A protein surface that mixes an acidic loop, basic side chains and scattered hydrophobic groups poses a chemical problem: a binder must cover the greasy patches while finding partners for nearby charges and backbone groups. The target here, a bacterial single-stranded DNA-binding protein BPT7 domain-containing protein, offers such a site. All structures and effects described are computed predictions, not measurements.

Target sequence: MAQKKYPILNTPKGVAVWPNLNAPDTKFKPEGEYTARLAFDPNLPEVQKLISTLEKVRDELFEEFKAEKPAHKKFEVAPVFTEELDKEGEETGRITINFKMKASGVSKKTNKPWTRKPTIFDSKGKEIKNPPTIGGGSVLRVACELGGGGVPSAKKFYLSPKLVGVKLLELVTFGSVTAAGCGFGEDEGGYEADDDTPASGSFDSDESGSDEGDHGGSGDF

Starting minibinder, 64 residues: DEMIRRLKSIFIAYNKMKNWDMYDFMMEYYKIAKKNKGKKLDPKLEKEILKQIKKAEKDIKKRQ

This is the structural model for those sequences.
């Protein structure tokens, strides 16, 4: 049975941890992934609301998952976030959520290859066609689709937030970290791109119709 | 104890590799181990955690 579809979710501001938004990461999957792992302050009301929403969606999808097969009833849900650890393995006080997008594939309906990339917007919502390299410490908001899947070897059901787009609020390129980029995003003021590119985003011309259970890459155990 | 030390080394490695799926997966075991520091773990749970640590260490060694 097809998994229930939810509206696009927009996150509050988060600080990117080693993002791969400018080129696909092929280290673990040849089809490539774009990733944005965001760190959030869990004491902020908007972050607490995000976590609540993700837990609700995870639990609803998990009930559907359990109803599919008797064997699924032995599964347990996984958390929707991971505590951030420092170099000594101690908690920093922030939580992290990973958002990722499969960069290429082959449509099962048409057998045609496809590619896509995330759409990156400036602080005013205008698409940045040729974005700068977005480094760790940048402050972003993420637009994501919510799905879920089970990992049989772990007997765990995971929420799988799928990256759709990014709003770039503060830019950090490699080698430099601002205080704002490390700690908190500010209000909606931020980086603005020059308008020198056509308005076009990633395509996924062959994803209409059924979407098979994609675990988002290396989550196979 | 030694289990916590091994888990911390695993997190440092997966963070450097940007293998977030494995980082997040192993975090569940770290939380269990840390919450039960100085207490006796259920033997079945301890065995499972050690099994996953060994798998992760082997995976990391293979990829380095």
């Amino acid at each position: 049975m097809a998994q229930k579809k939810y509206p696009i979710l927009n996150t509050p501001k988060g600080v990117a941890v080693w993002p791969n938004l400018n080129a696909p990461d092929t280290k673990f999957k040849p089809e490539g992934e774009y990733t944005a792992r965001l760190a959030f302050d869990p004491n902020l009301p908007e972050v607490q609301k995000l976590i609540s929403t993700l837990e609700k969606v995870r639990d609803e999808l998990f009930e559907e998952f359990k109803a599919e097969k008797p064997a699924h009833k032995k599964f347990e849900v996984a958390p929707v976030f991971t505590e951030e650890l420092d170099k000594e393995g101690e908690e920093t006080g922030r939580i992290t959520i990973n958002f990722k997008m499969k960069a290429s594939g082959v449509s099962k309906k048409t057998n045609k290859p496809w590619t896509r990339k995330p759409t990156i917007f400036d602080s005013k919502g205008k698409e940045i066609k040729n974005p700068p390299t977005i480094g760790g410490g940048s402050v972003l908001r993420v637009a994501c689709e919510l799905g879920g899947g089970g990992v049989p070897s772990a007997k765990k059901f995971y929420l799988s937030p799928k990256l759709v787009g990014v709003k770039l609020l503060e830019l950090v390129t490699f080698g430099s970290v601002t205080a704002a980029g490390c700690g908190f995003g500010e209000d909606e003021g931020g980086y603005e791109a020059d308008d020198d590119t056509p308005a076009s985003g990633s395509f996924d011309s062959d994803e209409s119709g059924s979407d098979e259970g994609d675990h988002g890459g290396s989550g196979d155990f | 104890d030694e289990m916590i030390r091994r888990l911390k080394s695993i997190f440092i490695a997966y963070n450097k590799m940007k293998n977030w799926d494995m980082y997040d997966f192993m975090m569940e075991y770290y939380k269990i181990a840390k919450k039960n520091k100085g207490k006796k773990l259920d033997p079945k749970l301890e065995k499972e955690i050690l099994k996953q640590i060994k798998k992760a260490e082997k995976d990391i060694k293979k990829r380095q």

Each round modifies the template, meaning the best design so far. Target residues are labelled as such; all others belong to the binder.

## Round 1: N15Q and W20F

The replacements N15Q and W20F are predicted to weaken binding. In the template, N15 on helix 1 grazes target W18, while W20 on helix 2 rests against target V17, R37 and N98. The variant cannot be placed reliably, so its contacts offer no explanation. The starting design remains the template.

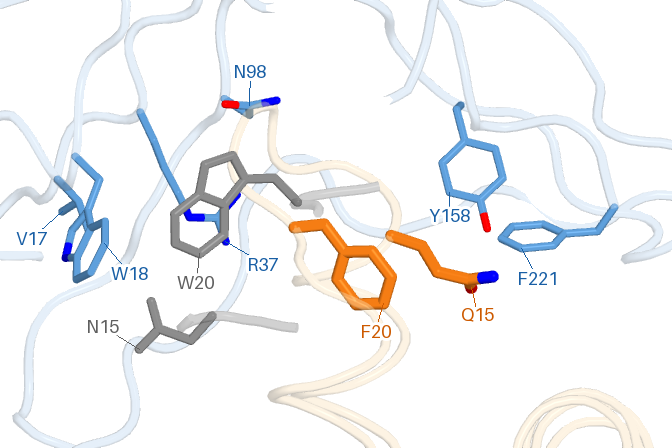
W20F and N15Q, laid onto the earlier pose near target V17, W18 and R37, with old side chains gray, new ones orange and target residues blue. Only one of the repeated predictions is pictured each time, with dashes for its possible hydrogen bonds; only those that persist from model to model count as bonds in the text.

## Round 2: F11V and N15Q

With F11V and N15Q, computed binding goes up sharply. On helix 1, valine keeps phenylalanine's contact with target L85, and the longer glutamine hydrogen-bonds to that residue's backbone. The binder shifts: I12 meets target G89 and Y23 engages target E83 and L85, while K34 loses its salt bridge to target E90. Less bulk and more polar reach may together fit this loop better. Both replacements enter the template.

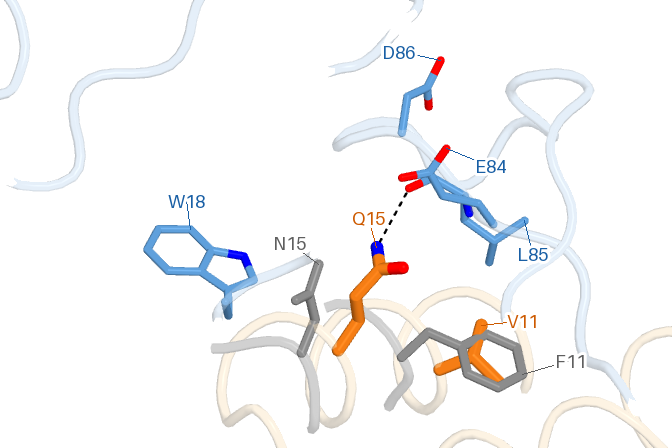
N15Q and F11V beside target W18, E84, L85 and D86.

## Round 3: V11L and K31R

The calculation strongly disfavors V11L with K31R. Leucine still touches target L85, and arginine on helix 2 keeps the salt bridge to target E83 while reaching target P79 and F81. However, K8 and Y30 lose hydrogen bonds to the target backbone, and Y23 stops packing against target L85. The larger side chains may unsettle the fit despite adding contacts. Neither is kept.

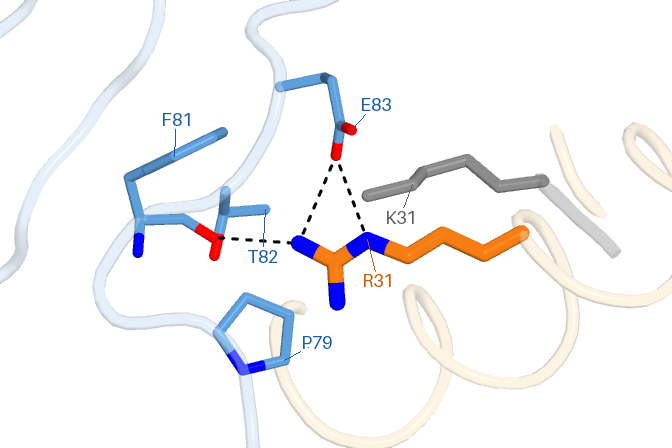
K31R near target P79, F81, T82 and E83.

## Round 4: D1N and W20F

The variant carrying D1N and W20F is predicted to bind better. Position 1 has no lasting target contact in either form. The smaller ring at 20 stays against target W18 and R37 but leaves target V17 and N98, and D24 settles onto target T82. Both replacements are kept. W20F also belonged to the disfavored pair in round 1, so its effect may depend on its surroundings.

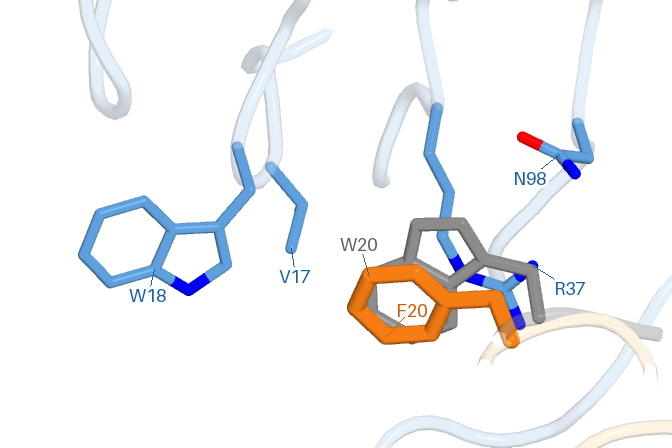
W20F among target V17, W18, R37 and N98.

## Round 5: D21F, Y23G and E28L

Computed binding goes down steeply with D21F, Y23G and E28L. These helix 2 replacements remove the acids paired with target K100 and K156, along with the tyrosine lying across target T82 and L85. Glycine may also destabilize the helix. No dependable binding arrangement emerges, and the template stands.

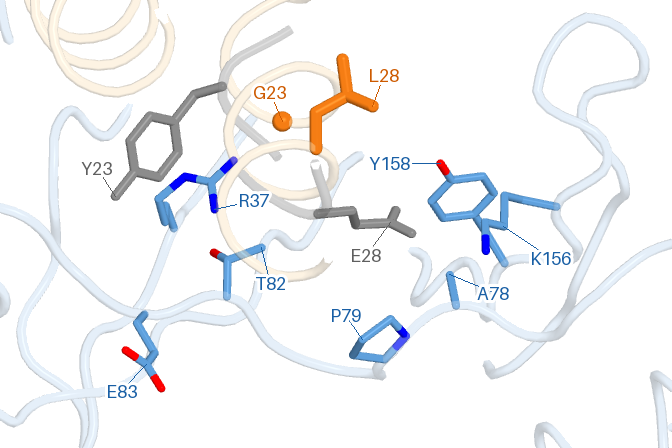
Y23G and E28L with target P79, T82, E83 and K156.

## Round 6: K18A and F20Y

Together, K18A and F20Y are predicted to be deleterious. Alanine in the binder's loop still touches target W18, but tyrosine at 20 loses that contact and retains only target R37. Its added hydroxyl may suit this spot poorly, although the pair does not isolate that effect. Both are dropped.

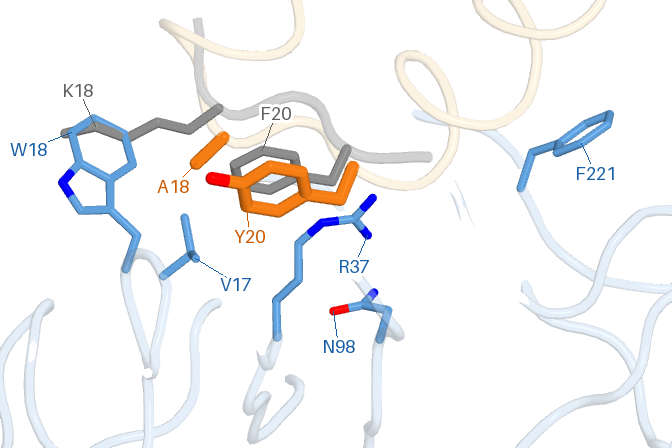
F20Y and K18A near target V17, W18 and R37.

## Round 7: V11M and K18D

Combining V11M with K18D is predicted to weaken binding greatly. Position 18 trades packing against target W18 for a salt bridge to target K27, and the binder moves. Methionine still meets target L85, but Q15's hydrogen bond and Y23's packing there disappear. The new charge pair apparently cannot compensate, and the template is unchanged.

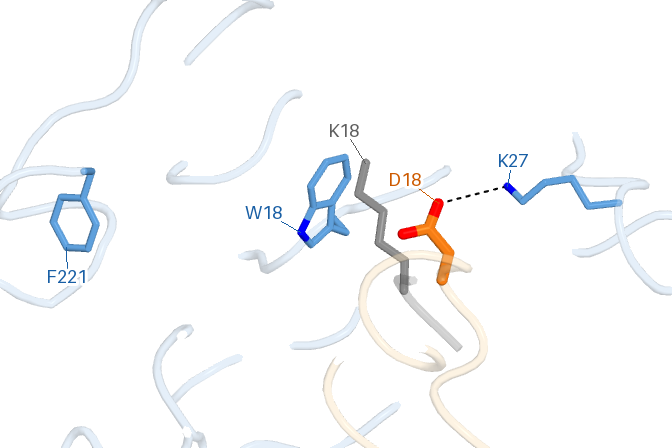
K18D with target W18, K27 and F221.

## Round 8: A13S, Q52R and R63N

A13S, Q52R and R63N are jointly favored by the calculation. Arginine at 52 reaches from helix 3 to hydrogen-bond with the backbone of target S153, where glutamine had no stable contact. Position 13 stays off the interface, and position 63 gives up a glancing contact with target F28. The new hydrogen bond is a plausible cause, but is not tested alone. All three join the template.

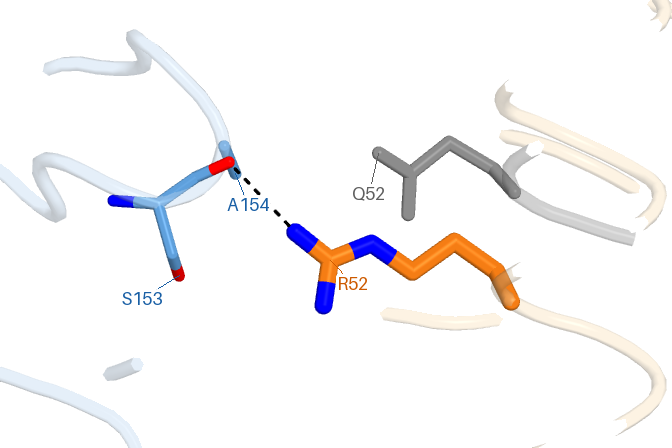
Q52R beside target S153 and A154.

## Round 9: D21I and M27N

A design with D21I and M27N is predicted to bind much worse. Isoleucine removes a possible repulsion from target D211, but also the salt bridge to target K100. Asparagine at 27 exchanges methionine's packing against target L85 for a hydrogen bond to the backbone of target E83, which Y23 loses as the binder shifts. The lost charge pair and hydrophobic cover may both matter. Neither replacement is retained.

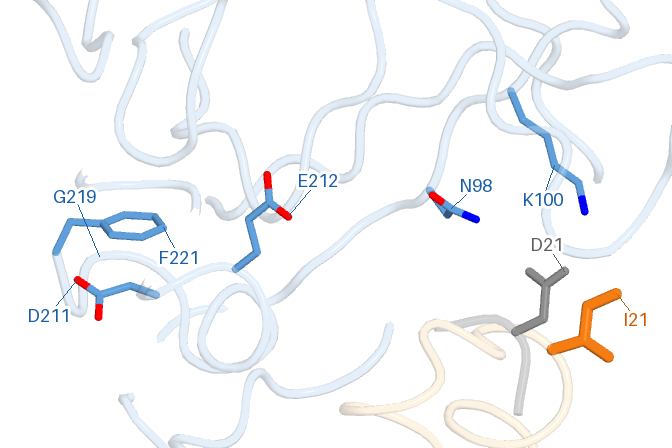
D21I near target N98, K100 and D211.

## Round 10: I12E and E28L

With I12E and E28L, computed binding goes down. Isoleucine at 12 lay against target G89, whereas glutamate only skims that acidic loop, where its charge is probably unwelcome. Leucine at 28 contacts target P79 and Y158, but cannot form the salt bridge to target K156 or the hydrogen bond to target Y158. The template stays.

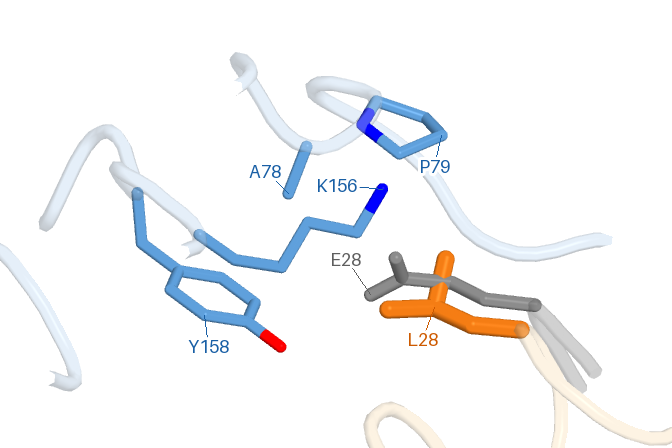
E28L among target A78, P79, K156 and Y158.

## Round 11: D21E, F25W and R52E

The set D21E, F25W and R52E is predicted to be highly deleterious. Glutamate at 21 pairs with target K29 as well as target K100. Tryptophan at 25 keeps target A154 but swaps target F221 for target V151. Position 52 loses its hydrogen bond to target S153. That loss or the added bulk on helix 2 could be responsible, and all three are discarded.

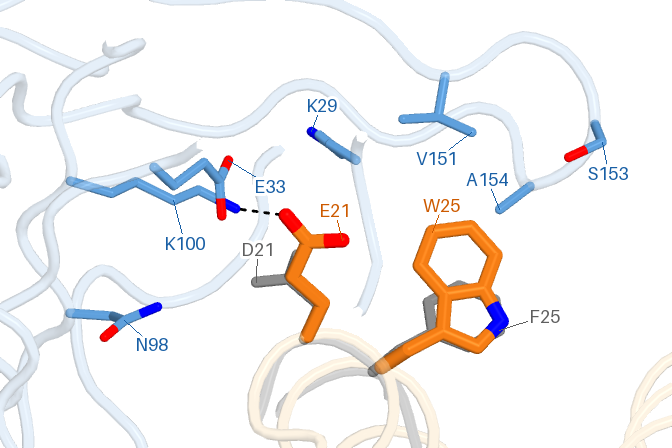
D21E and F25W with target K29, K100, V151 and A154.

## Round 12: E28Q and K55A

E28Q with K55A is predicted to be neutral. Glutamine preserves the contacts with target P79 and Y158 and turns the salt bridge to target K156 into a hydrogen bond, suggesting that polarity can suffice without charge. Position 55 on helix 3 engages the target in neither form. The template is retained.

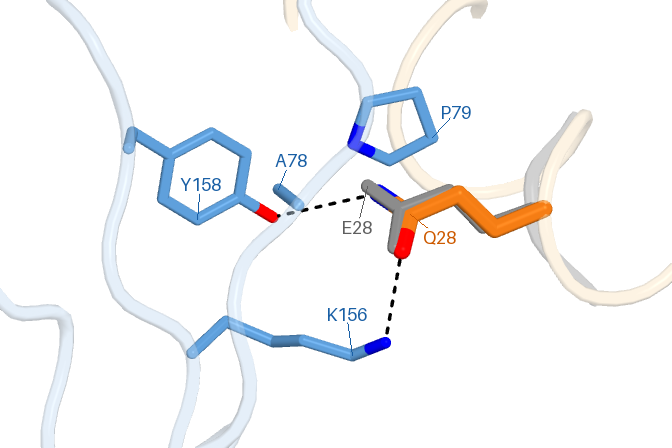
E28Q beside target P79, K156 and Y158.

## Round 13: N1S, K18G and K55E

Computed binding is essentially unchanged by N1S, K18G and K55E. Positions 1 and 55 remain outside the interface. Glycine gives up most of the contact with target W18, and E28 loses its hydrogen bond to target Y158, so neither interaction appears essential. None of the three is carried forward.

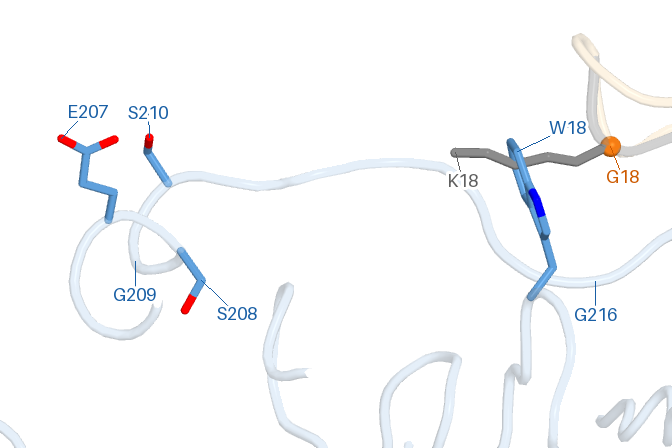
K18G near target W18, G209 and S210.

## Round 14: Q15M, Y23A and D24E

Q15M, Y23A and D24E are heavily disfavored by the calculation. Methionine and alanine cannot reproduce the hydrogen bonds from Q15 and Y23 to the backbone of target L85. Lengthening D24 may also disturb its pairing with target R37 and T82. The variant's placement is too uncertain to check these ideas, and the template holds.

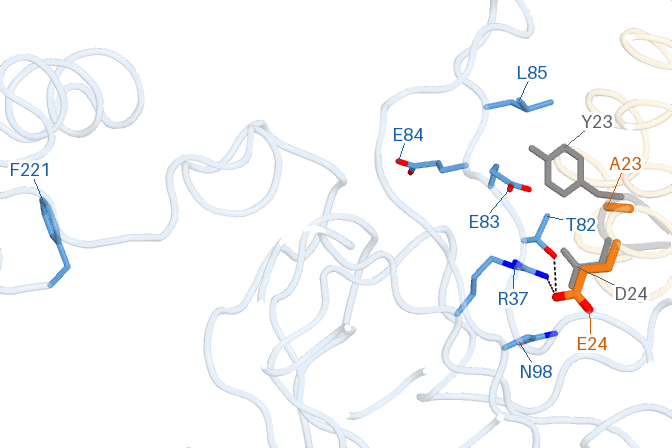
D24E and Y23A with target R37, T82, E83 and L85.

## Round 15: M17Q and M22D

The variant with M17Q and M22D is predicted to bind about as well as the template. Position 17 moves from brushing target S210 to brushing target K27 and F28, while position 22 loses its packing against target F221. These contacts seem peripheral. Neither replacement is adopted.

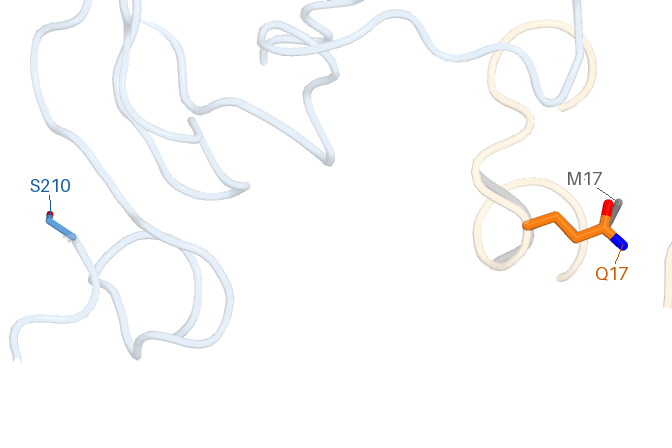
M17Q beside target S210.

## Round 16: K18F and N19F

The calculation shows no real preference for or against K18F with N19F. In the binder's loop, F18 lies against target W18 as lysine did, and F19 meets target F28 in place of faint contacts with target S210, D211 and E212. The contacts do not explain why the added packing brings no gain. The template is kept.

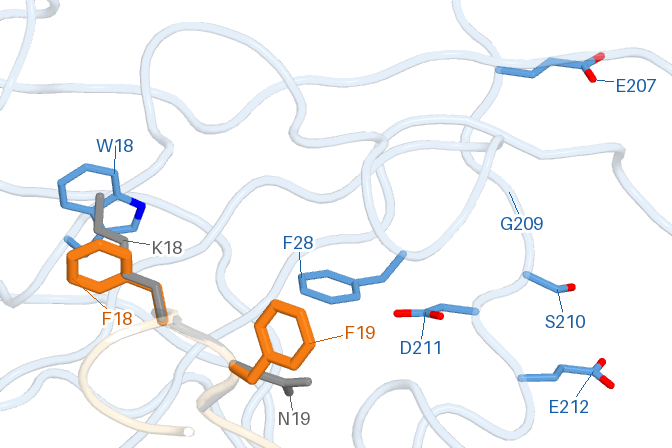
K18F and N19F near target W18, F28 and S210.

## The resulting design

The best design is the template from round 8, carrying D1N, F11V, A13S, N15Q, W20F, Q52R and R63N. It is predicted to bind far better than the start, with a confidently modelled interface.

Final sequence: NEMIRRLKSIVISYQKMKNFDMYDFMMEYYKIAKKNKGKKLDPKLEKEILKRIKKAEKDIKKNQ

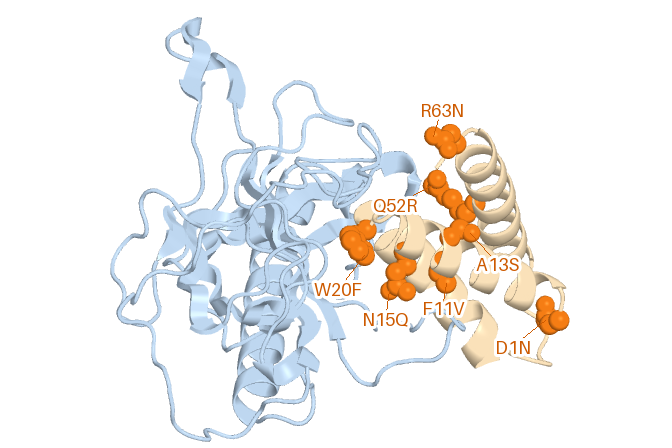
The final complex, with the target pale blue, the binder pale orange and side chains that differ from the start as orange spheres.

## What this target wants

The predictions favor a close fit to the loop around target L85: compact valine at 11, hydrophobic I12 and M27, and Q15 and Y23 for hydrogen bonds to the target backbone. K8 and K31 complement the loop's acids.

Along helix 2, they favor phenylalanine at 20 and 25, aspartates at 21 and 24 facing target K100 and R37, and glutamate or glutamine at 28 facing target K156. Arginine at 52 adds a link from helix 3. Positions 17, 19, 22 and 55 appear tolerant.

Because replacements came in groups, individual preferences remain inferences. The calculations argue against larger side chains at 11, acids at 12 or 52, tyrosine at 20, nonpolar residues at 21 or 28, and trimming away Y23.